Designing a minibinder against a Streptomyces DUF6919 domain-containing protein

The starting design was a 66-residue minibinder with five strands followed by a helix. It had no reliably predicted position on its target, a DUF6919 domain-containing protein from Streptomyces. All structures and binding outcomes described here were computed, and none was measured in an experiment.

Target sequence: MGSVWRESRTIADLGRHMALWLEGSGPSWPGYGADFGYEEDDASHLVPVLAAANRAGFVTVQSQPATDDGRGSRQRAWVEGIVHYRNPIFGRLLDLQRQGFTVIRGSRTPYLVLTEEAGEPHTTLGYRIPRNWRAREWHGVGRHALRELRQHGVSLHLVDTAWGRDDRLWPALAAAIR

Starting binder sequence: MERYELENGDWVEVEKTDDGSLILVLKLKGSLILVKVNPSGSPKILRMSGYRSPKDVMRIVEEFLE

The two are predicted to dock like this:
Amino acid sequence: MGSVWRESRTIADLGRHMALWLEGSGPSWPGYGADFGYEEDDASHLVPVLAAANRAGFVTVQSQPATDDGRGSRQRAWVEGIVHYRNPIFGRLLDLQRQGFTVIRGSRTPYLVLTEEAGEPHTTLGYRIPRNWRAREWHGVGRHALRELRQHGVSLHLVDTAWGRDDRLWPALAAAIR
Amino acid sequence: MERYELENGDWVEVEKTDDGSLILVLKLKGSLILVKVNPSGSPKILRMSGYRSPKDVMRIVEEFLE
């Protein structure tokens, strides 16, 4: 059942499998253990754009909608993904910064708070990810795909820094990947 | 890294770092979550694969650390 991820050879292969997982039509990558589908209802509106991004070769690994509940819990719209540096959408994804979004490329990120609870940071960028996490995160994925990720993949973070604003980033992403 | 079994197949793995912080890896249904706990600070979510409410994650971490 996990063989489709193990048989992956390219970043594009990973994108196809991720899109199926997001749409509830296939398993997640093996390191997560989830069987099918994005599990949070309040993020389900992202599935179409995330699936499209993945099929275009922007393999999304983390995402969240922007929210603000008025009770001290708030989030910025954010997606992290990996794109092959030769993919034509790479330049268009970078160009999102000219539309006022924060675009961070590479594994070294500046400090940036993505989620707050009662004014306290709960999710942040800028922190060094332990080496063993990446092996765990991609466990069970085909070695050819992993090699392509390491050799040709560029990590991108796309963030709308306006708290609770969930209507700008996702249409912009949809336009960039087309 | 030491693993502590939770309910329903969930688990937490813990590692102490050189600066006295803890790195927690939480395996919860549908999520794999990396949390750092500074010696004097609140826990912070560093990476989440899947999605789970940060409030729920912090509650689970705080209960584990008690």
């Amino acid at each position: 059942m996990g063989s489709v991820w193990r048989e992956s050879r390219t970043i594009a292969d990973l994108g196809r499998h991720m899109a199926l997982w997001l749409e509830g039509s296939g398993p997640s990558w093996p390191g997560y253990g989830a069987d099918f589908g994005y599990e949070e209802d309040d993020a389900s509106h992202l599935v179409p754009v995330l699936a499209a991004a993945n099929r275009a070769g922007f393999v999304t690994v983390q995402s969240q909608p922007a929210t603000d509940d008025g009770r001290g819990s708030r989030q910025r719209a954010w997606v992290e993904g990996i794109v092959h540096y030769r993919n034509p959408i790479f330049g268009r994804l970078l160009d999102l910064q000219r539309q006022g979004f924060t675009v961070i490329r590479g594994s070294r990120t500046p400090y940036l708070v993505l989620t707050e609870e009662a004014g306290e940071p709960h999710t942040t960028l800028g922190y060094r990810i332990p080496r063993n996490w990446r092996a765990r995160e991609w466990h069970g994925v085909g070695r050819h795909a992993l090699r392509e990720l390491r050799q040709h993949g560029v990590s991108l973070h796309l963030v709308d820094t306006a708290w609770g604003r969930d209507d700008r980033l996702w249409p912009a992403l949809a336009a960039a990947i087309r | 890294m030491e693993r502590y079994e939770l309910e329903n197949g969930d688990w937490v793995e813990v590692e102490k770092t050189d600066d006295g912080s803890l790195i927690l890896v939480l395996k919860l249904k549908g999520s794999l979550i990396l949390v750092k706990v500074n010696p004097s600070g609140s826990p912070k979510i560093l990476r989440m694969s899947g999605y789970r409410s940060p409030k729920d994650v912090m509650r689970i971490v705080e209960e584990f650390l008690e």

Each round introduced mutations into the binder, beginning from the best design so far, and the result was compared with that design. Mutations made together shared one outcome, so their separate effects could only be inferred.

Round 1 introduced S31P, I33V and K44V, and the result outperformed the starting design in silico. The binder now had a defined placement. Its loop residue P31 lay against target Y32, V33 on strand 4 grazed target W133, and V44 on strand 5 rested on target T123 and T124. Proline can stiffen a loop and valine suits a strand, so the mutations may have steadied the binding surface. All three were carried forward.

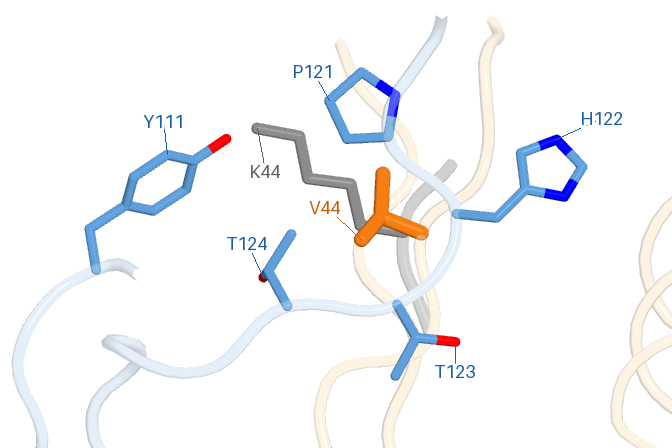
Binder K44V near target P121, H122, T123 and T124, with the old side chain in gray, the new one in orange and target residues in blue. Only one of the repeated predictions is pictured each time, with dashes for its possible hydrogen bonds; the text goes by what most predictions agree on, which may be fewer bonds.

Round 2 tried V44T and Y51H, which left predicted binding essentially unchanged. Threonine, similar in shape to valine, kept the contacts with target T123 and T124. In the binder loop after strand 5, Y51 had hydrogen-bonded to target T60 and Y32. Histidine bonded to target S63 instead, while staying against W21, Y38 and Q62. Neither mutation was kept.

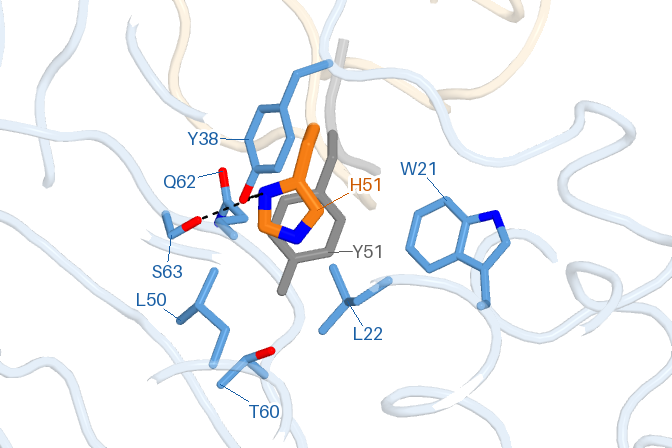
Binder Y51H among target W21, Y38, T60, Q62 and S63.

Round 3 combined I45Y and R47F on strand 5. This design was predicted to bind far more weakly, and its placement became uncertain. Binder I45 had made backbone hydrogen bonds with target H122 and T124, as paired strands do. Binder R47 had formed salt bridges with target E80 and E137 while lying against I129 and W133. Phenylalanine offers those acids no polar partner, and the bulkier tyrosine may have disturbed the strand pairing.

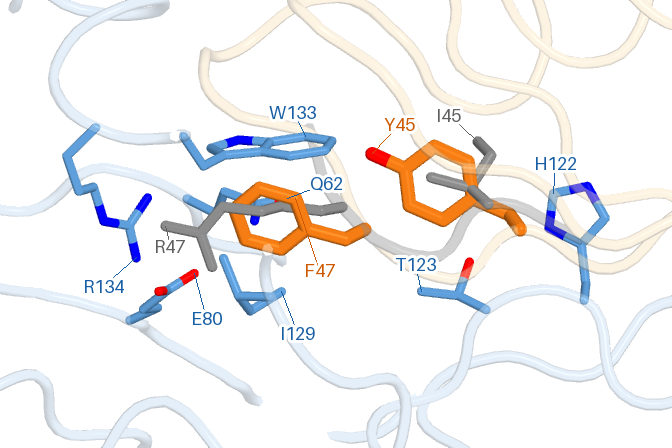
Binder R47F and I45Y with target E80, H122, I129 and W133.

In round 4, V25E and K27W on strand 3 underperformed in silico. Binder V25 had only brushed target W133 and R136, and glutamate gained a salt bridge to R136. Tryptophan also leaned on that arginine, giving up the hydrogen bonds from K27 to the backbone of target G31 and Y32. Binder S49 lost its bond to target E137 too. The new charge pair apparently did not cover these losses.

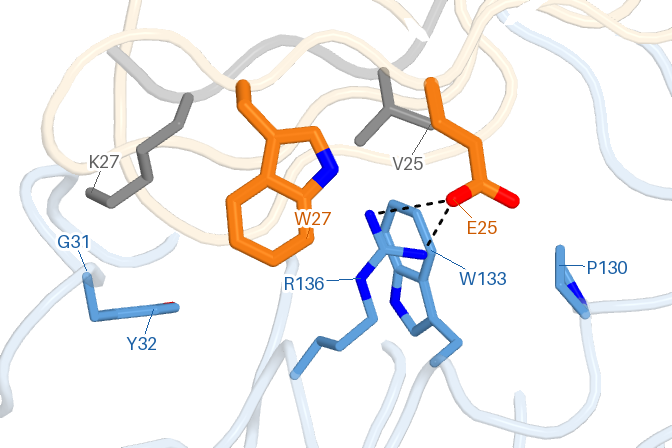
Binder V25E and K27W beside target G31, Y32, W133 and R136.

Round 5 made K27L, P43I and Y51F, and weaker binding was predicted, with no dependable placement. Leucine cannot reproduce the lysine's hydrogen bonds to target G31 and Y32, and phenylalanine lacks the hydroxyl that probably linked binder Y51 to target T60. Binder P43 had only skimmed target P121. Lost polar anchors were a plausible cause, though removing the proline could also have mattered.

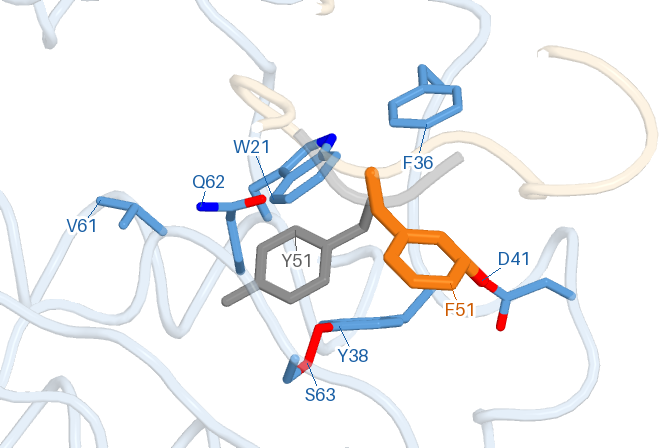
Binder Y51F with target W21, Y38, V61 and Q62.

Round 6 paired K36H with M48R, giving a design predicted to bind more tightly. Binder K36 had lacked a lasting partner, whereas histidine lay against target Y127. Arginine kept the backbone hydrogen bond that M48 had made to target Q62 and added a bond to Q64. Binder L34 and L46 also gained contact with target I129, although R47 lost its salt bridge to target E137. Either mutation could have supplied the benefit, and both were retained.

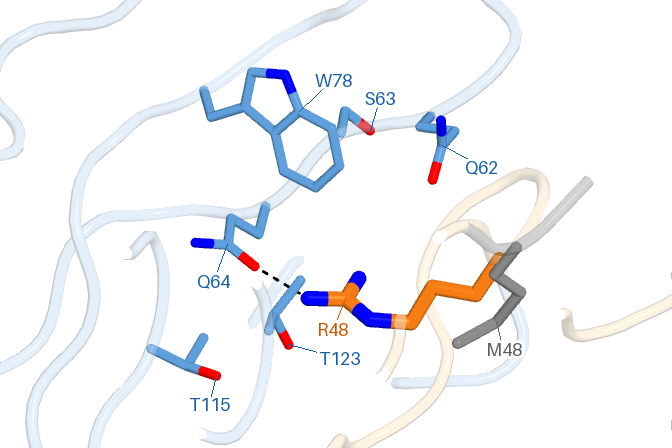
Binder M48R near target Q62, Q64, W78 and T123.

Round 7 tested L34E and K55Q, which underperformed by a wide margin in silico and left the binder without a settled position. Binder L34 had covered target I129, P130 and W133, a nonpolar patch where burying a carboxylate should be costly. Binder K55 had hydrogen-bonded to target S73 and formed a salt bridge with E117, a charge pairing that glutamine cannot make.

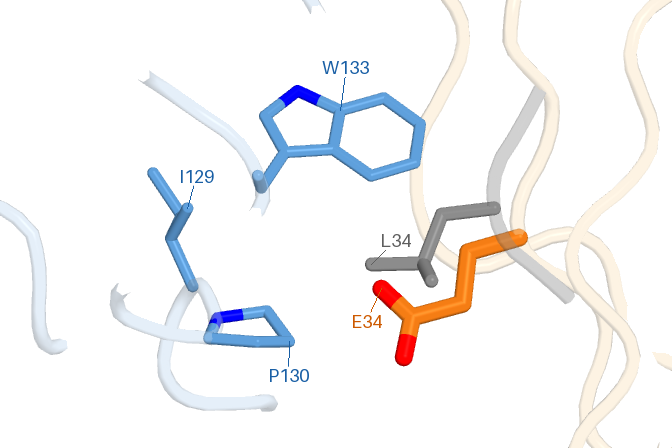
Binder L34E with target I129, P130 and W133.

With K29R and L46Q in round 8, predicted binding stayed about level. Binder K29 had made only glancing contact with target Y32, and arginine found no regular partner. Binder L46 had rested on target Y127 and I129, while glutamine stayed against Y127 and hydrogen-bonded to it and to T124. Bonds from binder R48 to target Q64 and from binder G50 to target V61 disappeared, perhaps offsetting the gains. The pair was not adopted.

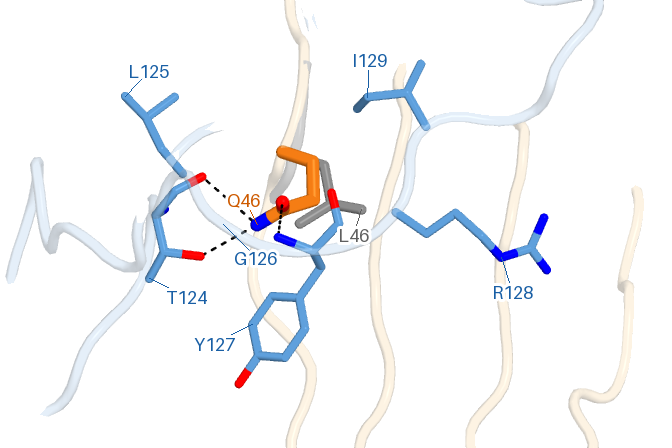
Binder L46Q alongside target T124, Y127, R128 and I129.

Round 9 brought G30V and L34V, and the design was predicted to bind much more weakly. Binder G30 had sat lightly by target G31 and Y32, whereas valine there met target E39. The shorter side chain at binder position 34 lost its hold on target I129, P130 and W133. Together with round 7, this suggested that the patch needed leucine's reach as well as its nonpolar character, although replacing a loop glycine may have added strain.

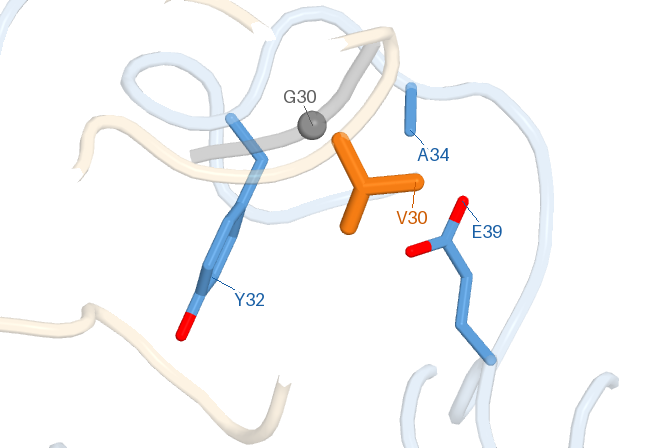
Binder G30V near target Y32, A34 and E39.

Round 10 combined L32Y, Y51W and K55H, and it underperformed the best design so far in silico. Tyrosine at binder position 32 kept contact with target W133 but lost R136. Binder Y51, by then lying against target Y38, E40, A43, Q64 and P65, gave way to a tryptophan against L22, F36, A43 and L50. Binder H55 still bonded to target S73 but lacked the salt bridge to E117. Any of these exchanges could have been responsible.

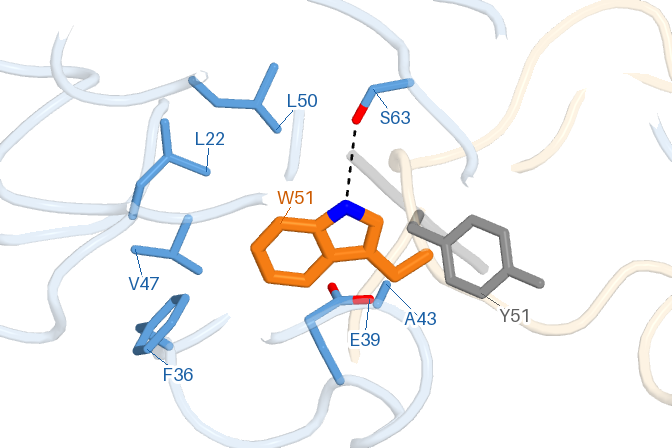
Binder Y51W among target L22, F36, A43 and L50.

Round 11 introduced S42K and R47Y, and tighter binding was predicted. Binder S42 had been unengaged, and lysine reached target E120 to form a salt bridge. Tyrosine gave up the arginine's salt bridge to target E80 but stayed against Q62, I129 and W133 and hydrogen-bonded to R134 and E137. A ring with a polar tip seemed suited to this mixed surface. The phenylalanine of round 3 lacked that tip, although it came with a different companion mutation. Both changes were carried forward.

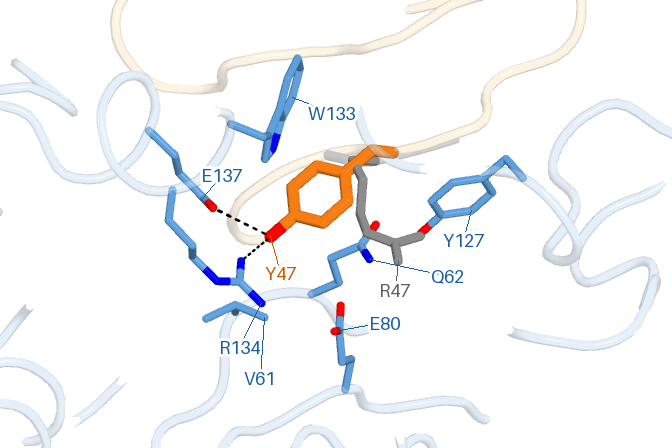
Binder R47Y with target Q62, E80, W133, R134 and E137.

In round 12, Y51E and R52K led to much weaker predicted binding. Binder Y51 had contacted target Y38, E40 and S63, and glutamate hydrogen-bonded to Y38 and S63. Lysine did not maintain the salt bridge from R52 to target E40, and binder G50 lost its backbone bond to target V61. An added negative charge near target E40 may have unsettled the loop despite the new hydrogen bonds.

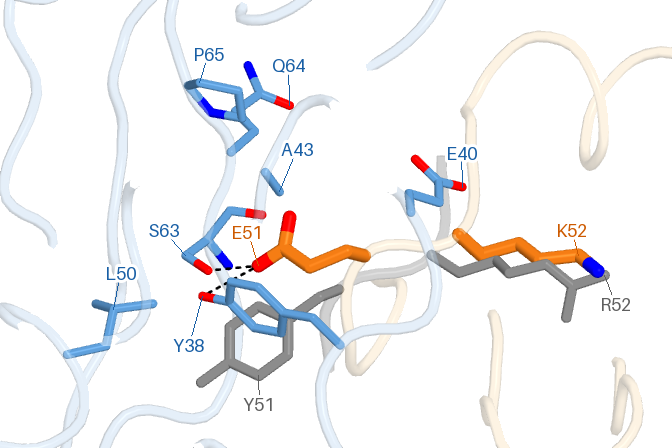
Binder Y51E and R52K beside target Y38, E40 and S63.

Round 13 tried Y47H and P54W, a pair that greatly underperformed in silico. Histidine hydrogen-bonded to target Q62, W133 and E137 but lost the tyrosine's contacts with I129 and R134. Binder P54 had touched target T115, and tryptophan extended this to Q75, E117 and H122. The smaller ring at binder position 47 or the loss of a loop proline may have been costly, but the contacts alone did not explain so large a drop.

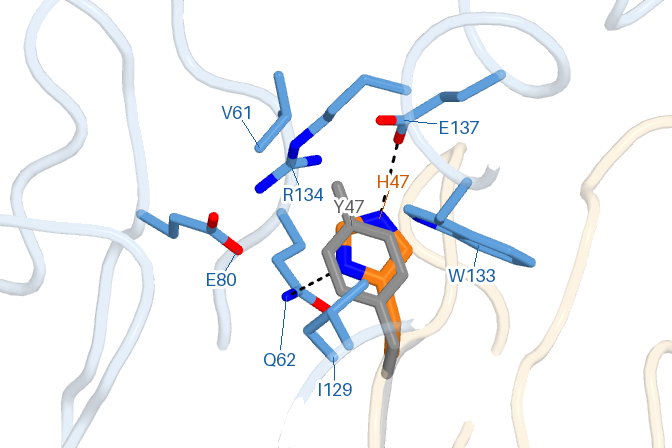
Binder Y47H near target Q62, I129, W133, R134 and E137.

Round 14 made P43N and G50M, and this variant was predicted to bind far more weakly. Asparagine, like proline, hardly met target P121. Methionine leaned on target Y38, but the backbone hydrogen bond between binder G50 and target V61 was gone, as was the bond from binder Y47 to target R134. Glycine's small size and flexibility may have allowed the loop to approach closely.

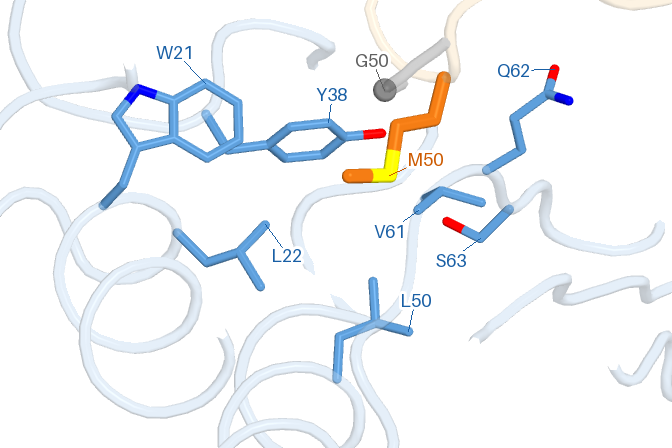
Binder G50M with target Y38, V61, Q62 and S63.

Round 15 put P43N together with Y51W, and the design underperformed severely in silico. It could no longer be placed with confidence, so nothing definite replaced the contacts of binder Y51 with target Y38, E40 and S63. Both mutations had appeared in earlier weaker designs. Tryptophan may have been too bulky, and P43 may have shaped the binder despite its faint contact with target P121.

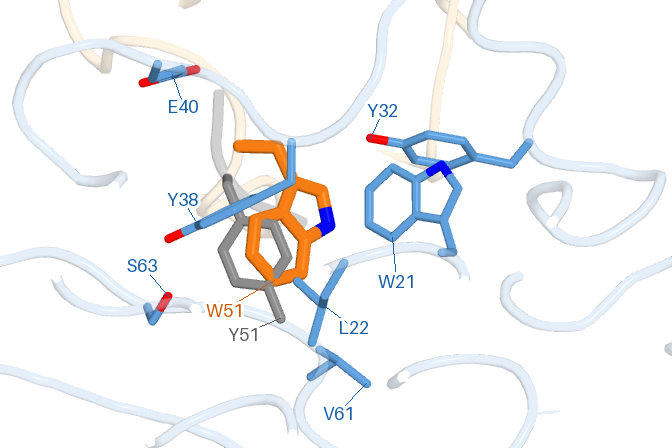
Binder Y51W near target W21, Y38, E40 and S63.

For V44F and Y47T in round 16, the prediction was much weaker binding, and the binder shifted on the target. Binder V44 had rested on target T123 and T124, while phenylalanine met P121, T124 and Y127. Threonine still touched target Q62 and W133 but lost the tyrosine's links to I129, R134 and E137. Binder K27 also let go of target G31 and Y32. As in round 13, a shorter residue at binder position 47 seemed unable to span its site.

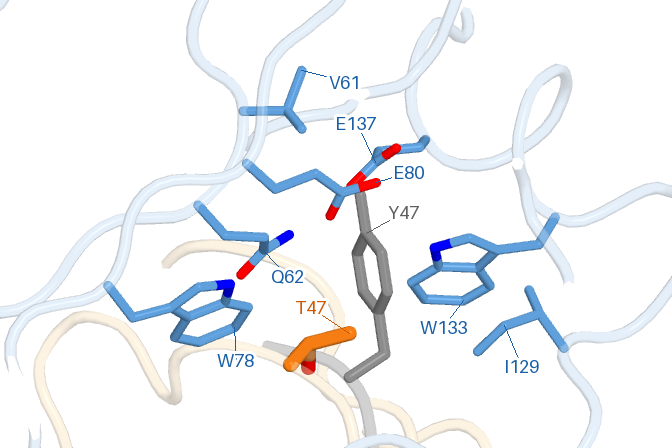
Binder Y47T among target Q62, I129, W133 and E137.

Round 17 combined L46S and Y51H, and it outperformed the best design so far in silico. Serine kept the leucine's contact with target Y127. Where the tyrosine had lain against target Y38, E40 and S63, histidine nestled among L22, Y38, T60, V61 and Q62, hydrogen-bonded to T60 and S63, and paired its backbone with V61. A compact polar ring appeared to fit here. However, Y51H had brought no gain alongside V44T in round 2, so any benefit probably depended on the surrounding sequence. Both mutations were kept.

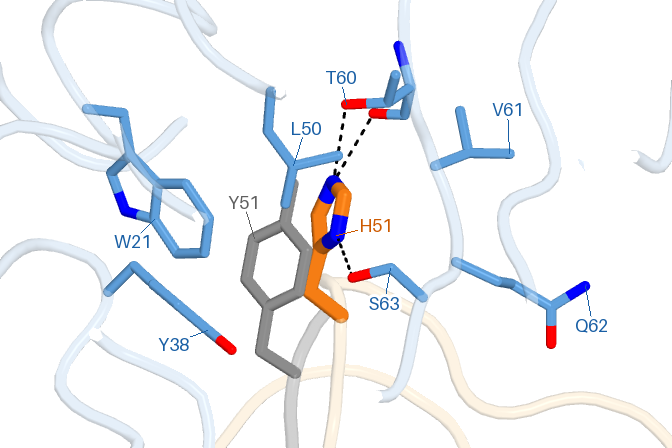
Binder Y51H with target Y38, T60, V61, Q62 and S63.

Round 18 tested R3Q and E13K, which were predicted to make the design bind far more weakly. Glutamine removed a positive charge lying close to target R136, which in principle should help. Lysine, however, abolished the salt bridge from binder E13 to that same arginine, and neither new residue held a target contact. The charge reversal was the likelier cause, and the salt bridge from binder K42 to target E120 vanished as well.

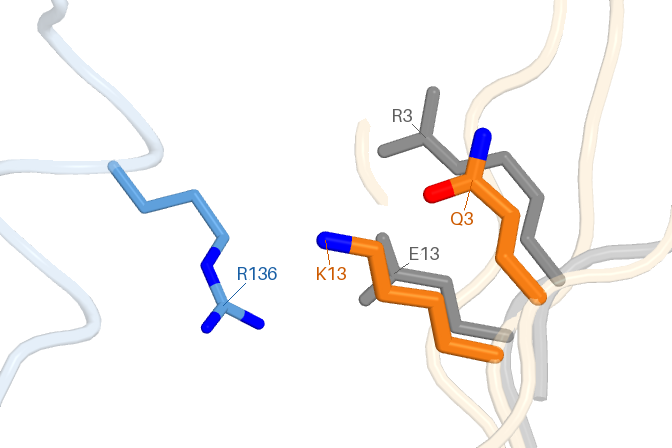
Binder E13K and R3Q with target R136.

The best design overall came from round 17 and carried S31P, I33V, K36H, S42K, K44V, L46S, R47Y, M48R and Y51H. It far outperformed the starting design in silico, and its interface was predicted with confidence.

Final binder sequence: MERYELENGDWVEVEKTDDGSLILVLKLKGPLVLVHVNPSGKPVISYRSGHRSPKDVMRIVEEFLE

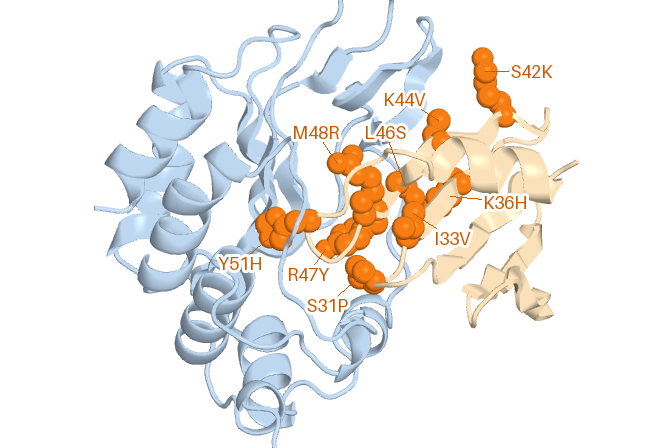
The final complex, with the target in pale blue, the binder in pale orange and side chains that differ from the start as orange spheres.

The predictions favored an interface built around binder strand 5 and the following loop. The backbone of binder I45 paired with target H122 and T124, next to a compact valine at binder position 44. Binder position 47 did best with tyrosine, spanning target Q62, I129, W133, R134 and E137, and position 48 with arginine, bonding to target Q64 and T123. The preferred loop had glycine at 50 and histidine at 51, the latter bonding to target T60 and S63. Binder position 46 tolerated polar residues.

Around this core, the favored design covered target W133 and its neighbors with nonpolar binder residues V25, L32 and L34, and set binder P31 and H36 against target Y32 and Y127, respectively. Polar anchors joined binder K27 to the backbone of target G31 and Y32, binder E13 to target R136, and binder K42 to target E120.

Although no mutation was tested alone, the predictions argued against charging or shortening binder L34, reversing the charge of E13, making K27 hydrophobic, shrinking Y47, replacing G30, P43 or G50, and placing tryptophan or glutamate at position 51. New contacts were generally not favored when they came at the expense of backbone hydrogen bonds or coverage of the target's nonpolar patch.